Scientist: The target is human SET domain-containing protein 9 (SETD9): MPGRLLRGLWQRWRRYKYRFVPWIALNLSHNPRTLRYVPEESKDKVISDEDVLGTLLKVFQALFLNDFNKQSEILSMLPESVKSKYQDLLAVEHQGVKLLENRHQQQSTFKPEEILYKTLGFSVAQATSSLISAGKGVFVTKGLVPKGAVVSMYPGTVYQKYEPIFFQSIGNPFIFRCLDGVLIDGNDKGISKVVYRSCNGRDRLGPLKMSDSTWLTSEIHNPLAVGQYVNNCSNDRAANVCYQEFDVPAVFPIELKQYLPNIAYSYDKQSPLRCVVLVALRDINQGEELFSNYYTIVS

The starting nanobody, numbered sequentially along its chain, is: QVQLQESGGGLVQPGGSLRLSCAASGFRFSYHSMMWVRQAPEKGLEWVSAITSEGGDTYYKDSVKGRFTVSRDNAKNTLYLQMNSLKPEDAAQYYCAKYTHSSEWGFDYRGQGTQVTVSS

Predicted structure:
């Protein structure tokens, strides 16, 4: 009898200890995790890194081209080969943009969600979850998501295994743990928001941004950057996406980094930037809510 | 408290050279990308050059490419701007700057500046 009660209290403590003690202090043991994580027996990757990269580049290039007139200052900082690349891409997409130059309309022609739909054949957005007590969720708003498609990205500040994640870790249900112990803090409020914006400003090079901070606002520029609001699966709601880790390669185009919803906490640039994408486990129809196959211990 | 102190401005003839310095204190200089901005009379602030925290990459406004060189010495907490082949349109108050929060100018902090004057 006493042993069963103590075991129950111990399991409750193990579930909630990260809410009361800074993460780094608890990360020194071999205890089971109480945060969102990938189980060790899960497949590490559903699609190749090349497929993830290709999808991100395709979407980010389309977002950049849609706002090309506003990007001219960024292009002036870059080699002529990069400028020529975007001029060629505009020529392939016809003369529509050139015709609009004479109409005093120097604005984006489409919303980011529309660019996503035109590029990938589907769109996603956050809305009130179909789960009564879950708050927000993420839905397919247009089109069909094919199996193996990149559907979303998990935003937030990236902490290496032993980097400090102090008060922002307390009571924070948006901390994601990668297989190797890298943490992503996807909380868009409070100290987490301040830390992300500080890191973004630290690395900014004039008009050139090294990460997307708009996921922290009501008007996001990268429509994929809603992954922190994807709810866990349950007995009543089968998983239709999984999380997949991806390291941003050194060759990633610098002008497109403004759409990456992740930034390293540490100044130390010896590790590549970790990103996490959500990948469809099956075809997902318009109107469906996304549910992940990860465990989250949230109180 | 963040402090930035620019120096090295002065009067030069067209085609001349100047080297600006910026002494930084009150923050971890080696952690931050830094930039030079300038303001000419009757004009707004204009970014001129930027450099990564480790000094590996440098960026320049088109009008100064090939003439200006930004550099940094993280051991001395100092940012530099070597300005060669100066033109009358380069005359301005020059500031070193860093960005930490949202700002429409791409920076939150700047020094008092140093004046560069180009006259024949």
């Amino acid at each position: 009898m006493p042993g069963r009660l103590l075991r129950g209290l111990w399991q409750r403590w193990r579930r909630y200890k990260y809410r009361f003690v800074p993460w780094i202090a608890l990360n020194l043991s071999h205890n089971p995790r109480t945060l969102r994580y990938v189980p060790e027996e899960s497949k590490d990757k559903v699609i190749s890194d090349e497929d993830v990269l290709g999808t991100l580049l395709k979407v980010f290039q389309a977002l950049f081209l849609n706002d090309f007139n506003k990007q001219s200052e960024i292009l002036s900082m870059l080699p002529e080969s990069v400028k020529s690349k975007y001029q060629d891409l505009l020529a392939v997409e016809h003369q529509g943009v050139k015709l609009l130059e004479n109409r005093h309309q120097q604005q984006s022609t489409f919303k980011p969600e529309e660019i996503l739909y035109k590029t990938l054949g589907f769109s996603v957005a956050q809305a009130t979850s179909s789960l009564i007590s879950a708050g927000k969720g993420v839905f397919v708003t247009k089109g069909l998501v094919p199996k193996g498609a990149v559907v979303s990205m998990y935003p937030g500040t990236v902490y290496q295994k032993y980097e400090p994640i102090f008060f922002q870790s307390i009571g924070n249900p948006f901390i994601f743990r990668c297989l190797d112990g890298v943490l992503i803090d996807g909380n868009d409020k409070g100290i987490s928001k301040v830390v992300y914006r500080s890191c973004n400003g630290r690395d900014r090079l004039g008009p050139l941004k090294m990460s997307d901070s708009t996921w922290l606002t009501s008007e996001i520029h990268n429509p994929l950057a809603v992954g922190q609001y994807v709810n866990n699966c349950s007995n009543d709601r089968a998983a239709n996406v999984c999380y997949q880790e991806f390291d941003v390669p050194a060759v990633f185009p610098i002008e497109l980094k403004q759409y990456l919803p992740n930034i390293a906490y540490s100044y130390d640039k010896q590790s590549p930037l970790r990103c996490v994408v959500l990948v469809a486990l099956r075809d997902i129809n318009q109107g469906e809510e996304l549910f992940s196959n990860y465990y989250t211990i949230v109180s | 408290q963040v402090q930035l102190q620019e120096s090295g401005g002065g009067l030069v003839q067209p085609g001349g050279s100047l080297r600006l310095s910026c002494a930084a204190s009150g923050f971890r200089f080696s952690y931050h990308s830094m930039m030079w901005v300038r303001q000419a009379p009757e004009k707004g602030l204009e970014w001129v050059s930027a450099i990564t925290s480790e000094g590996g990459d440098t960026y320049y406004k088109d009008s100064v490419k090939g003439r200006f060189t930004v550099s940094r010495d993280n051991a001395k907490n100092t940012l530099y701007l070597q300005m060669n082949s100066l033109k009358p349109e380069d005359a301005a108050q020059y500031y070193c700057a860093k960005y930490t929060h949202s700002s429409e100018w791409g920076f939150d902090y700047r020094g008092q500046g140093t004046q560069v004057t180009v006259s024949s």

Colleague: All structures and effects of sequence changes here are computational predictions, not measurements.

Scientist: The first round is S33→L/T52→V. In the binder's CDR1, S33 shares a backbone hydrogen bond with target R202 and rests against D203 and L205. T52, in CDR2, also touches L205. What happens?

Colleague: The pair scores far below the starting design, which remains the baseline. No reliable pose emerges. Larger or less polar side chains may fit poorly around target L205, but neither substitution can be blamed alone.

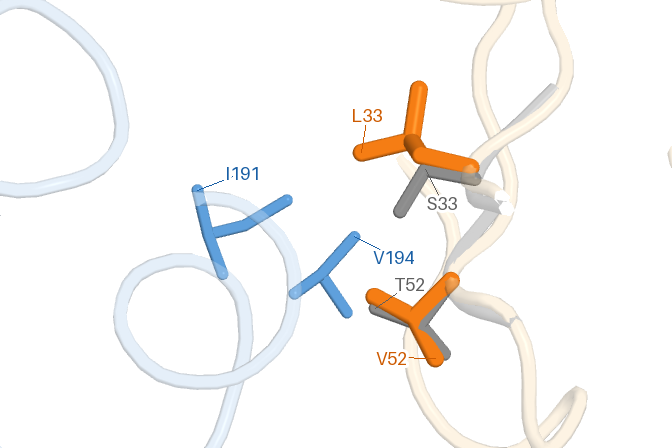
S33→L/T52→V with target I191 and V194, old side chains in gray, new ones in orange and target residues in blue. In every panel, a dashed line is a polar contact in that particular model; a bond that most other predictions lack is treated as absent in the text.

Scientist: What about T52→V/Y59→L? Besides T52's contact with target L205, this involves CDR2's Y59, which lies against target M77, L78, L205 and I254.

Colleague: It is predicted to bind far worse, with no dependable placement. Leucine may cover that hydrophobic patch less well than tyrosine, although T52→V, shared with the previous round, could be responsible.

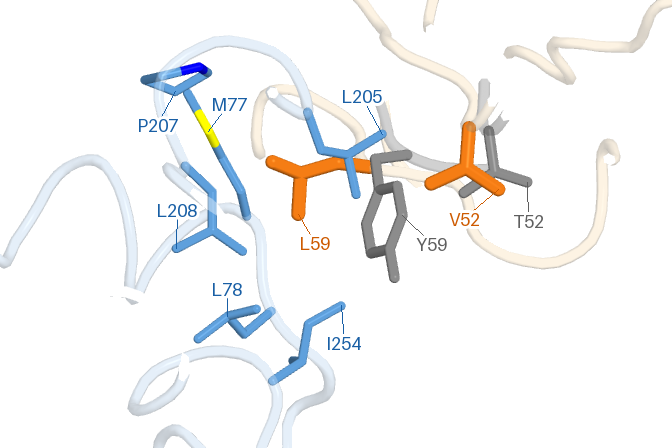
T52→V/Y59→L with target M77, L78, L205, P207, L208 and I254.

Scientist: And A50→L? This CDR2 alanine also touches target L205.

Colleague: That scores far below the baseline. The pose is uncertain, so crowding is only an inference: a space that suits a methyl group may not accommodate leucine.

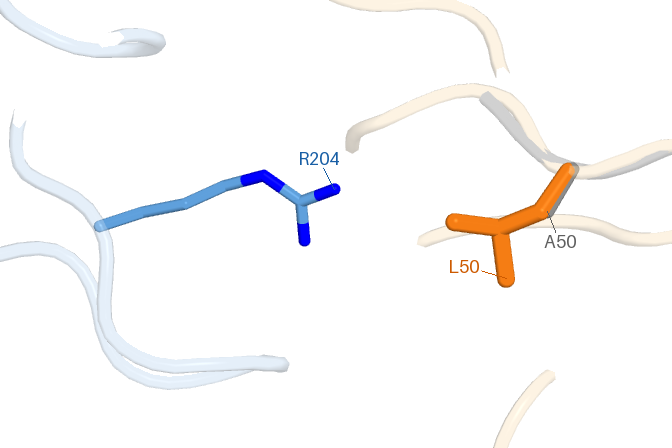
A50→L with target R204, the old binder overlaid on the new pose.

Scientist: Next is S102→D in CDR3, where the serine only grazes target R197.

Colleague: This is predicted to bind better and becomes the baseline. D102 forms a salt bridge with target R197, hydrogen bonds with N200 and S213, and a backbone hydrogen bond to R204. Binder Y31 loses contact with target Y267, but the new polar network probably outweighs that.

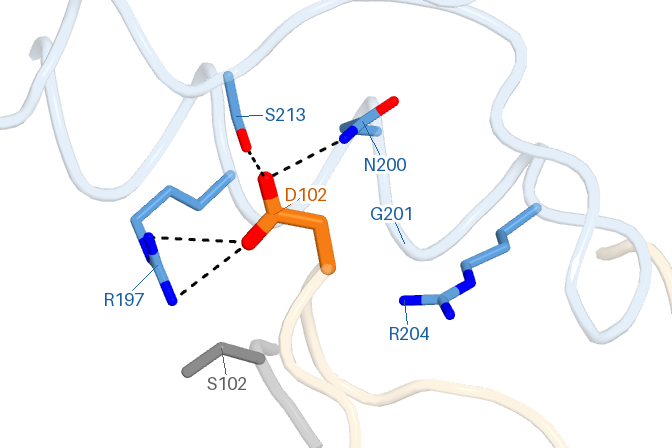
S102→D with target R197, N200, G201, R204 and S213.

Scientist: With D102 in place, what does T52→I do to the threonine beside target L205?

Colleague: Predicted binding is far worse, and the binder has no convincing pose. This time position 52 is isolated. Threonine's hydroxyl or its compact size may matter, which also fits both rounds containing valine.

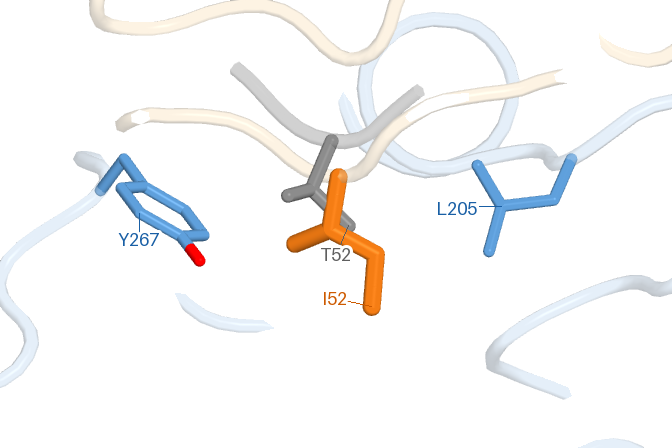
T52→I with target L205 and Y267.

Scientist: Then D102→W, replacing the aspartate that engages target R197, N200, R204 and S213?

Colleague: It scores below the baseline, so D102 stays. Tryptophan merely brushes target R197 and S198, and the salt bridge and hydrogen bonds disappear. A bulky ring seems a poor substitute for a small polar group here.

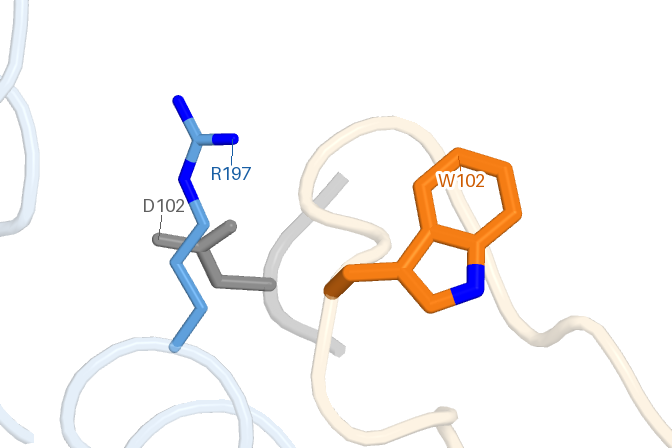
D102→W with target R197, the old binder overlaid on the new pose.

Scientist: How does E104→D fare? That CDR3 glutamate has no consistent target contact.

Colleague: It scores about level with the baseline and is not kept. D104 forms salt bridges with target R204 and K209, and binder E54 gains one with target K269. These additions don't explain the unchanged result.

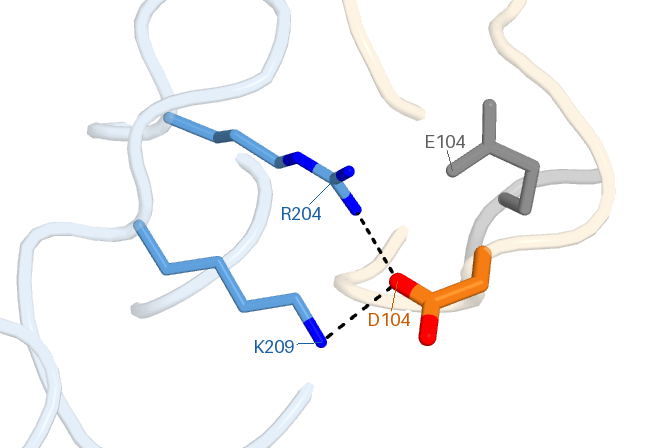
E104→D with target R204 and K209.

Scientist: Now M35→N, in CDR1. The methionine sits against target G206.

Colleague: The variant scores above the baseline, and N35 is carried forward with D102. Asparagine hydrogen-bonds to the backbone of target G206, while binder S33 gains a bond to the backbone of target D203. Glycine offers little hydrophobic surface, so a short amide that pairs with its backbone plausibly suits it better.

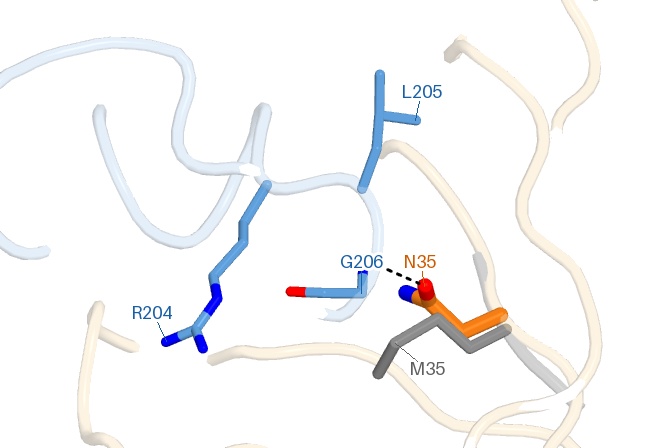
M35→N with target R204, L205 and G206.

Scientist: What follows from N35→L, changing the residue bonded to target G206?

Colleague: The design is predicted to bind far worse, with no trustworthy pose, so N35 stays. Leucine is close to asparagine in size, but its side chain cannot hydrogen-bond. Since nonpolar methionine allows a pose, leucine's branched shape may also be a problem.

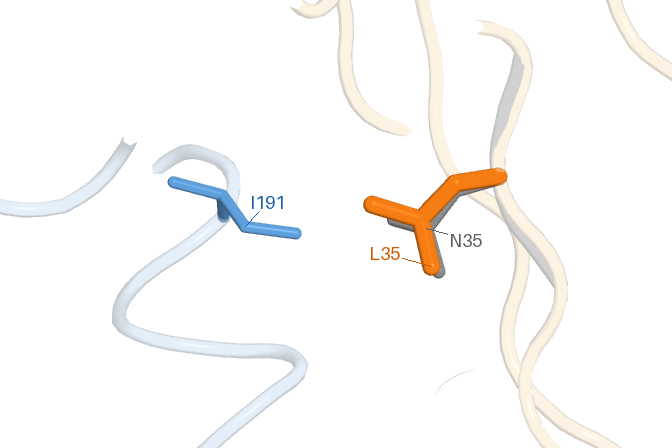
N35→L with target I191, the old binder overlaid on the new pose.

Scientist: Take H101→Q/D102→N in CDR3. H101 leans on target R197, while D102 forms a salt bridge with R197, touches N200 and hydrogen-bonds to S213.

Colleague: Predicted binding is essentially unchanged, and the baseline stands. Q101 hydrogen-bonds to target R197, and N102 to target N200 and S213. Hydrogen bonding may therefore matter more than charge at 102, though Q101 could be compensating for the lost salt bridge.

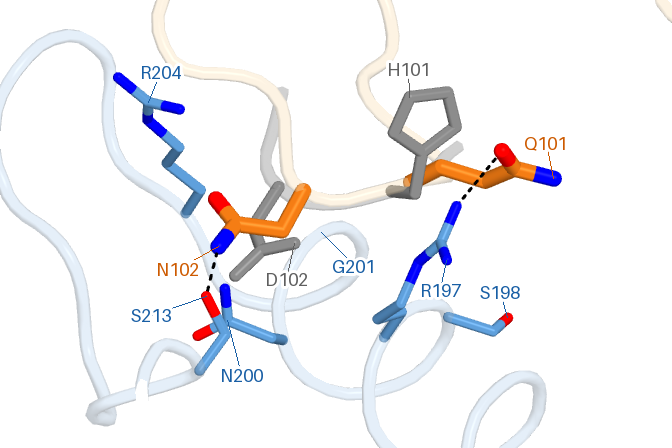
H101→Q/D102→N with target R197, S198, N200, G201, R204 and S213.

Scientist: And S30→I/H101→W? S30, in CDR1, skims target Y267, and H101 contacts target R197.

Colleague: The two designs score about alike, so neither substitution is retained. I30 still hardly reaches target Y267, while W101 lies against V194 and R197. Binder D102 switches its salt bridge from target R197 to R204, so the contacts may be rearranged without net benefit.

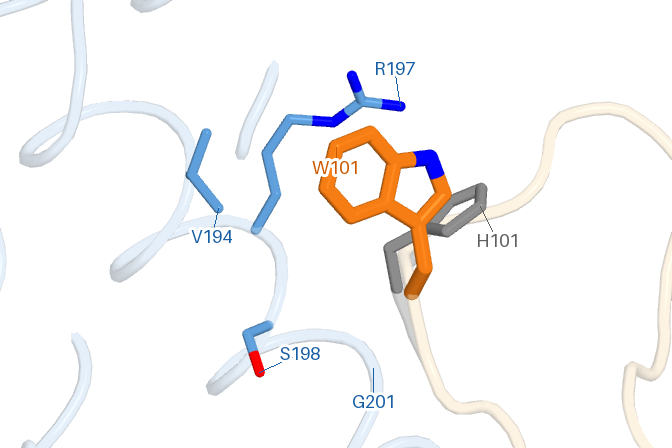
H101→W with target V194, R197, S198 and G201.

Scientist: What of H32→Y/H101→Y? CDR1's H32 rests on target R202, and H101 on target R197.

Colleague: Together they score slightly above the baseline, and both are kept. Each tyrosine touches the same arginine as the histidine it replaces. Larger rings may cover those long side chains a little better, but the contacts show no clear cause, and neither substitution can take the credit alone.

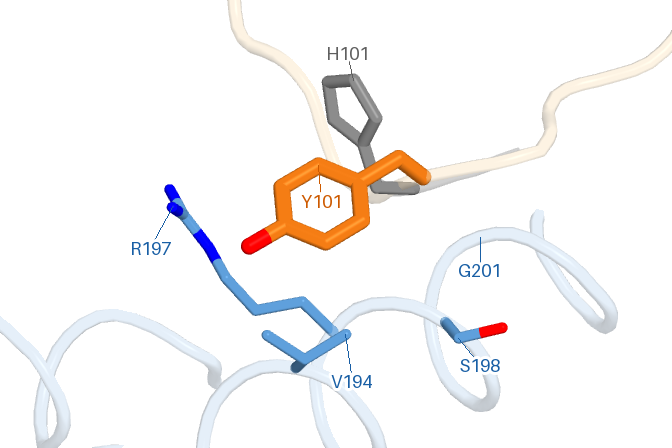
H101→Y with target V194, R197, S198 and G201.

Scientist: Consider T100→Y/S103→E in CDR3. T100 has only a glancing contact with target S198, and S103 makes a backbone hydrogen bond to target R204.

Colleague: The pair is predicted to bind about as well as the baseline and is not adopted. Y100 only grazes target S198 and G201, while E103 forms a salt bridge with target R197. Binder K65 loses its bond to the backbone of target S76, so gains and losses may cancel.

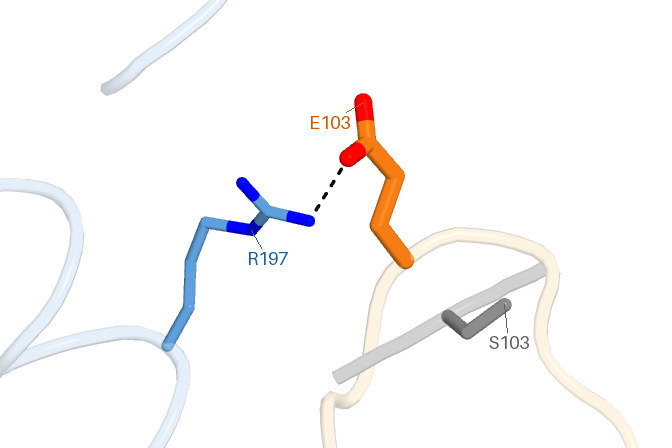
S103→E with target R197.

Scientist: How about Y101→Q, replacing the ring that lies against target R197?

Colleague: It scores much the same, and Y101 stays. Glutamine keeps that contact and adds a hydrogen bond to R197, suggesting that either a ring or an amide can serve here.

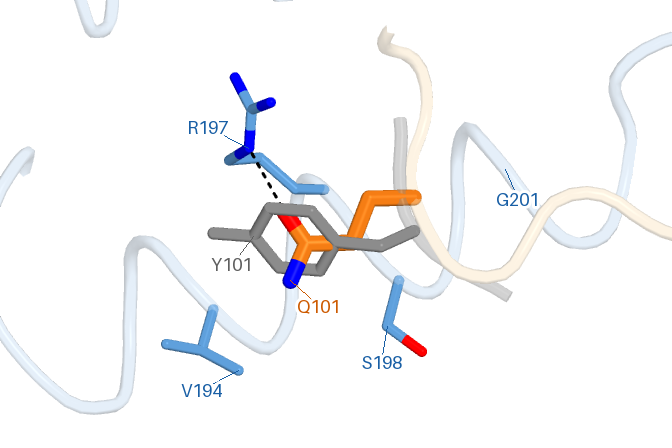
Y101→Q with target V194, R197, S198 and G201.

Scientist: Which design ranks highest overall?

Colleague: The one carrying H32→Y/M35→N/H101→Y/S102→D. It is predicted to bind far better than the start, with a confidently modelled interface. Its sequence is: QVQLQESGGGLVQPGGSLRLSCAASGFRFSYYSMNWVRQAPEKGLEWVSAITSEGGDTYYKDSVKGRFTVSRDNAKNTLYLQMNSLKPEDAAQYYCAKYTYDSEWGFDYRGQGTQVTVSS

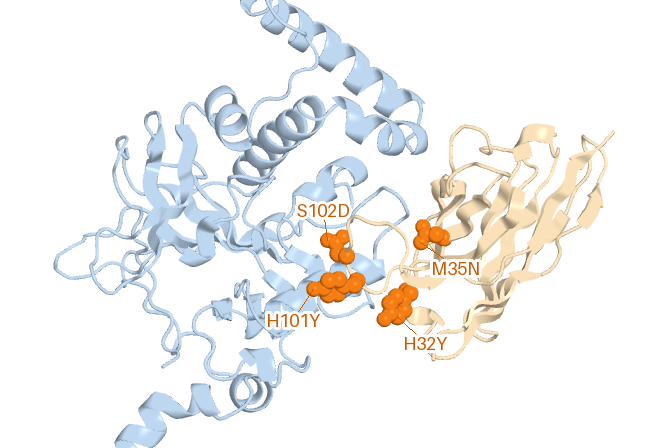
The whole final complex, with the target in pale blue, the binder in pale orange and side chains that differ from the start as orange spheres.

Scientist: So what does SETD9 want from a binder?

Colleague: The predictions favor a close fit around the target's R202 to P207 stretch. Binder A50, T52 and Y59 surround target L205, while framework W47 covers target M77, G206 and P207. Binder S33, N35 and Y99 hydrogen-bond to the backbone of that stretch, with asparagine preferred at 35 over methionine or leucine.

They also favor a short hydrogen-bonding side chain at binder position 102. In the final model, D102 bonds to target N200 and S213 and forms salt bridges with R204 and K209. Tyrosines at binder positions 32 and 101, against target R202 and R197, give a slight joint advantage, though 101 is tolerant.

The predictions argue against leucine at 35 or 50, isoleucine at 52 and tryptophan at 102, and against pairing valine at 52 with leucine at 33 or 59. Variants that add salt bridges at 103 or 104 bring no predicted gain.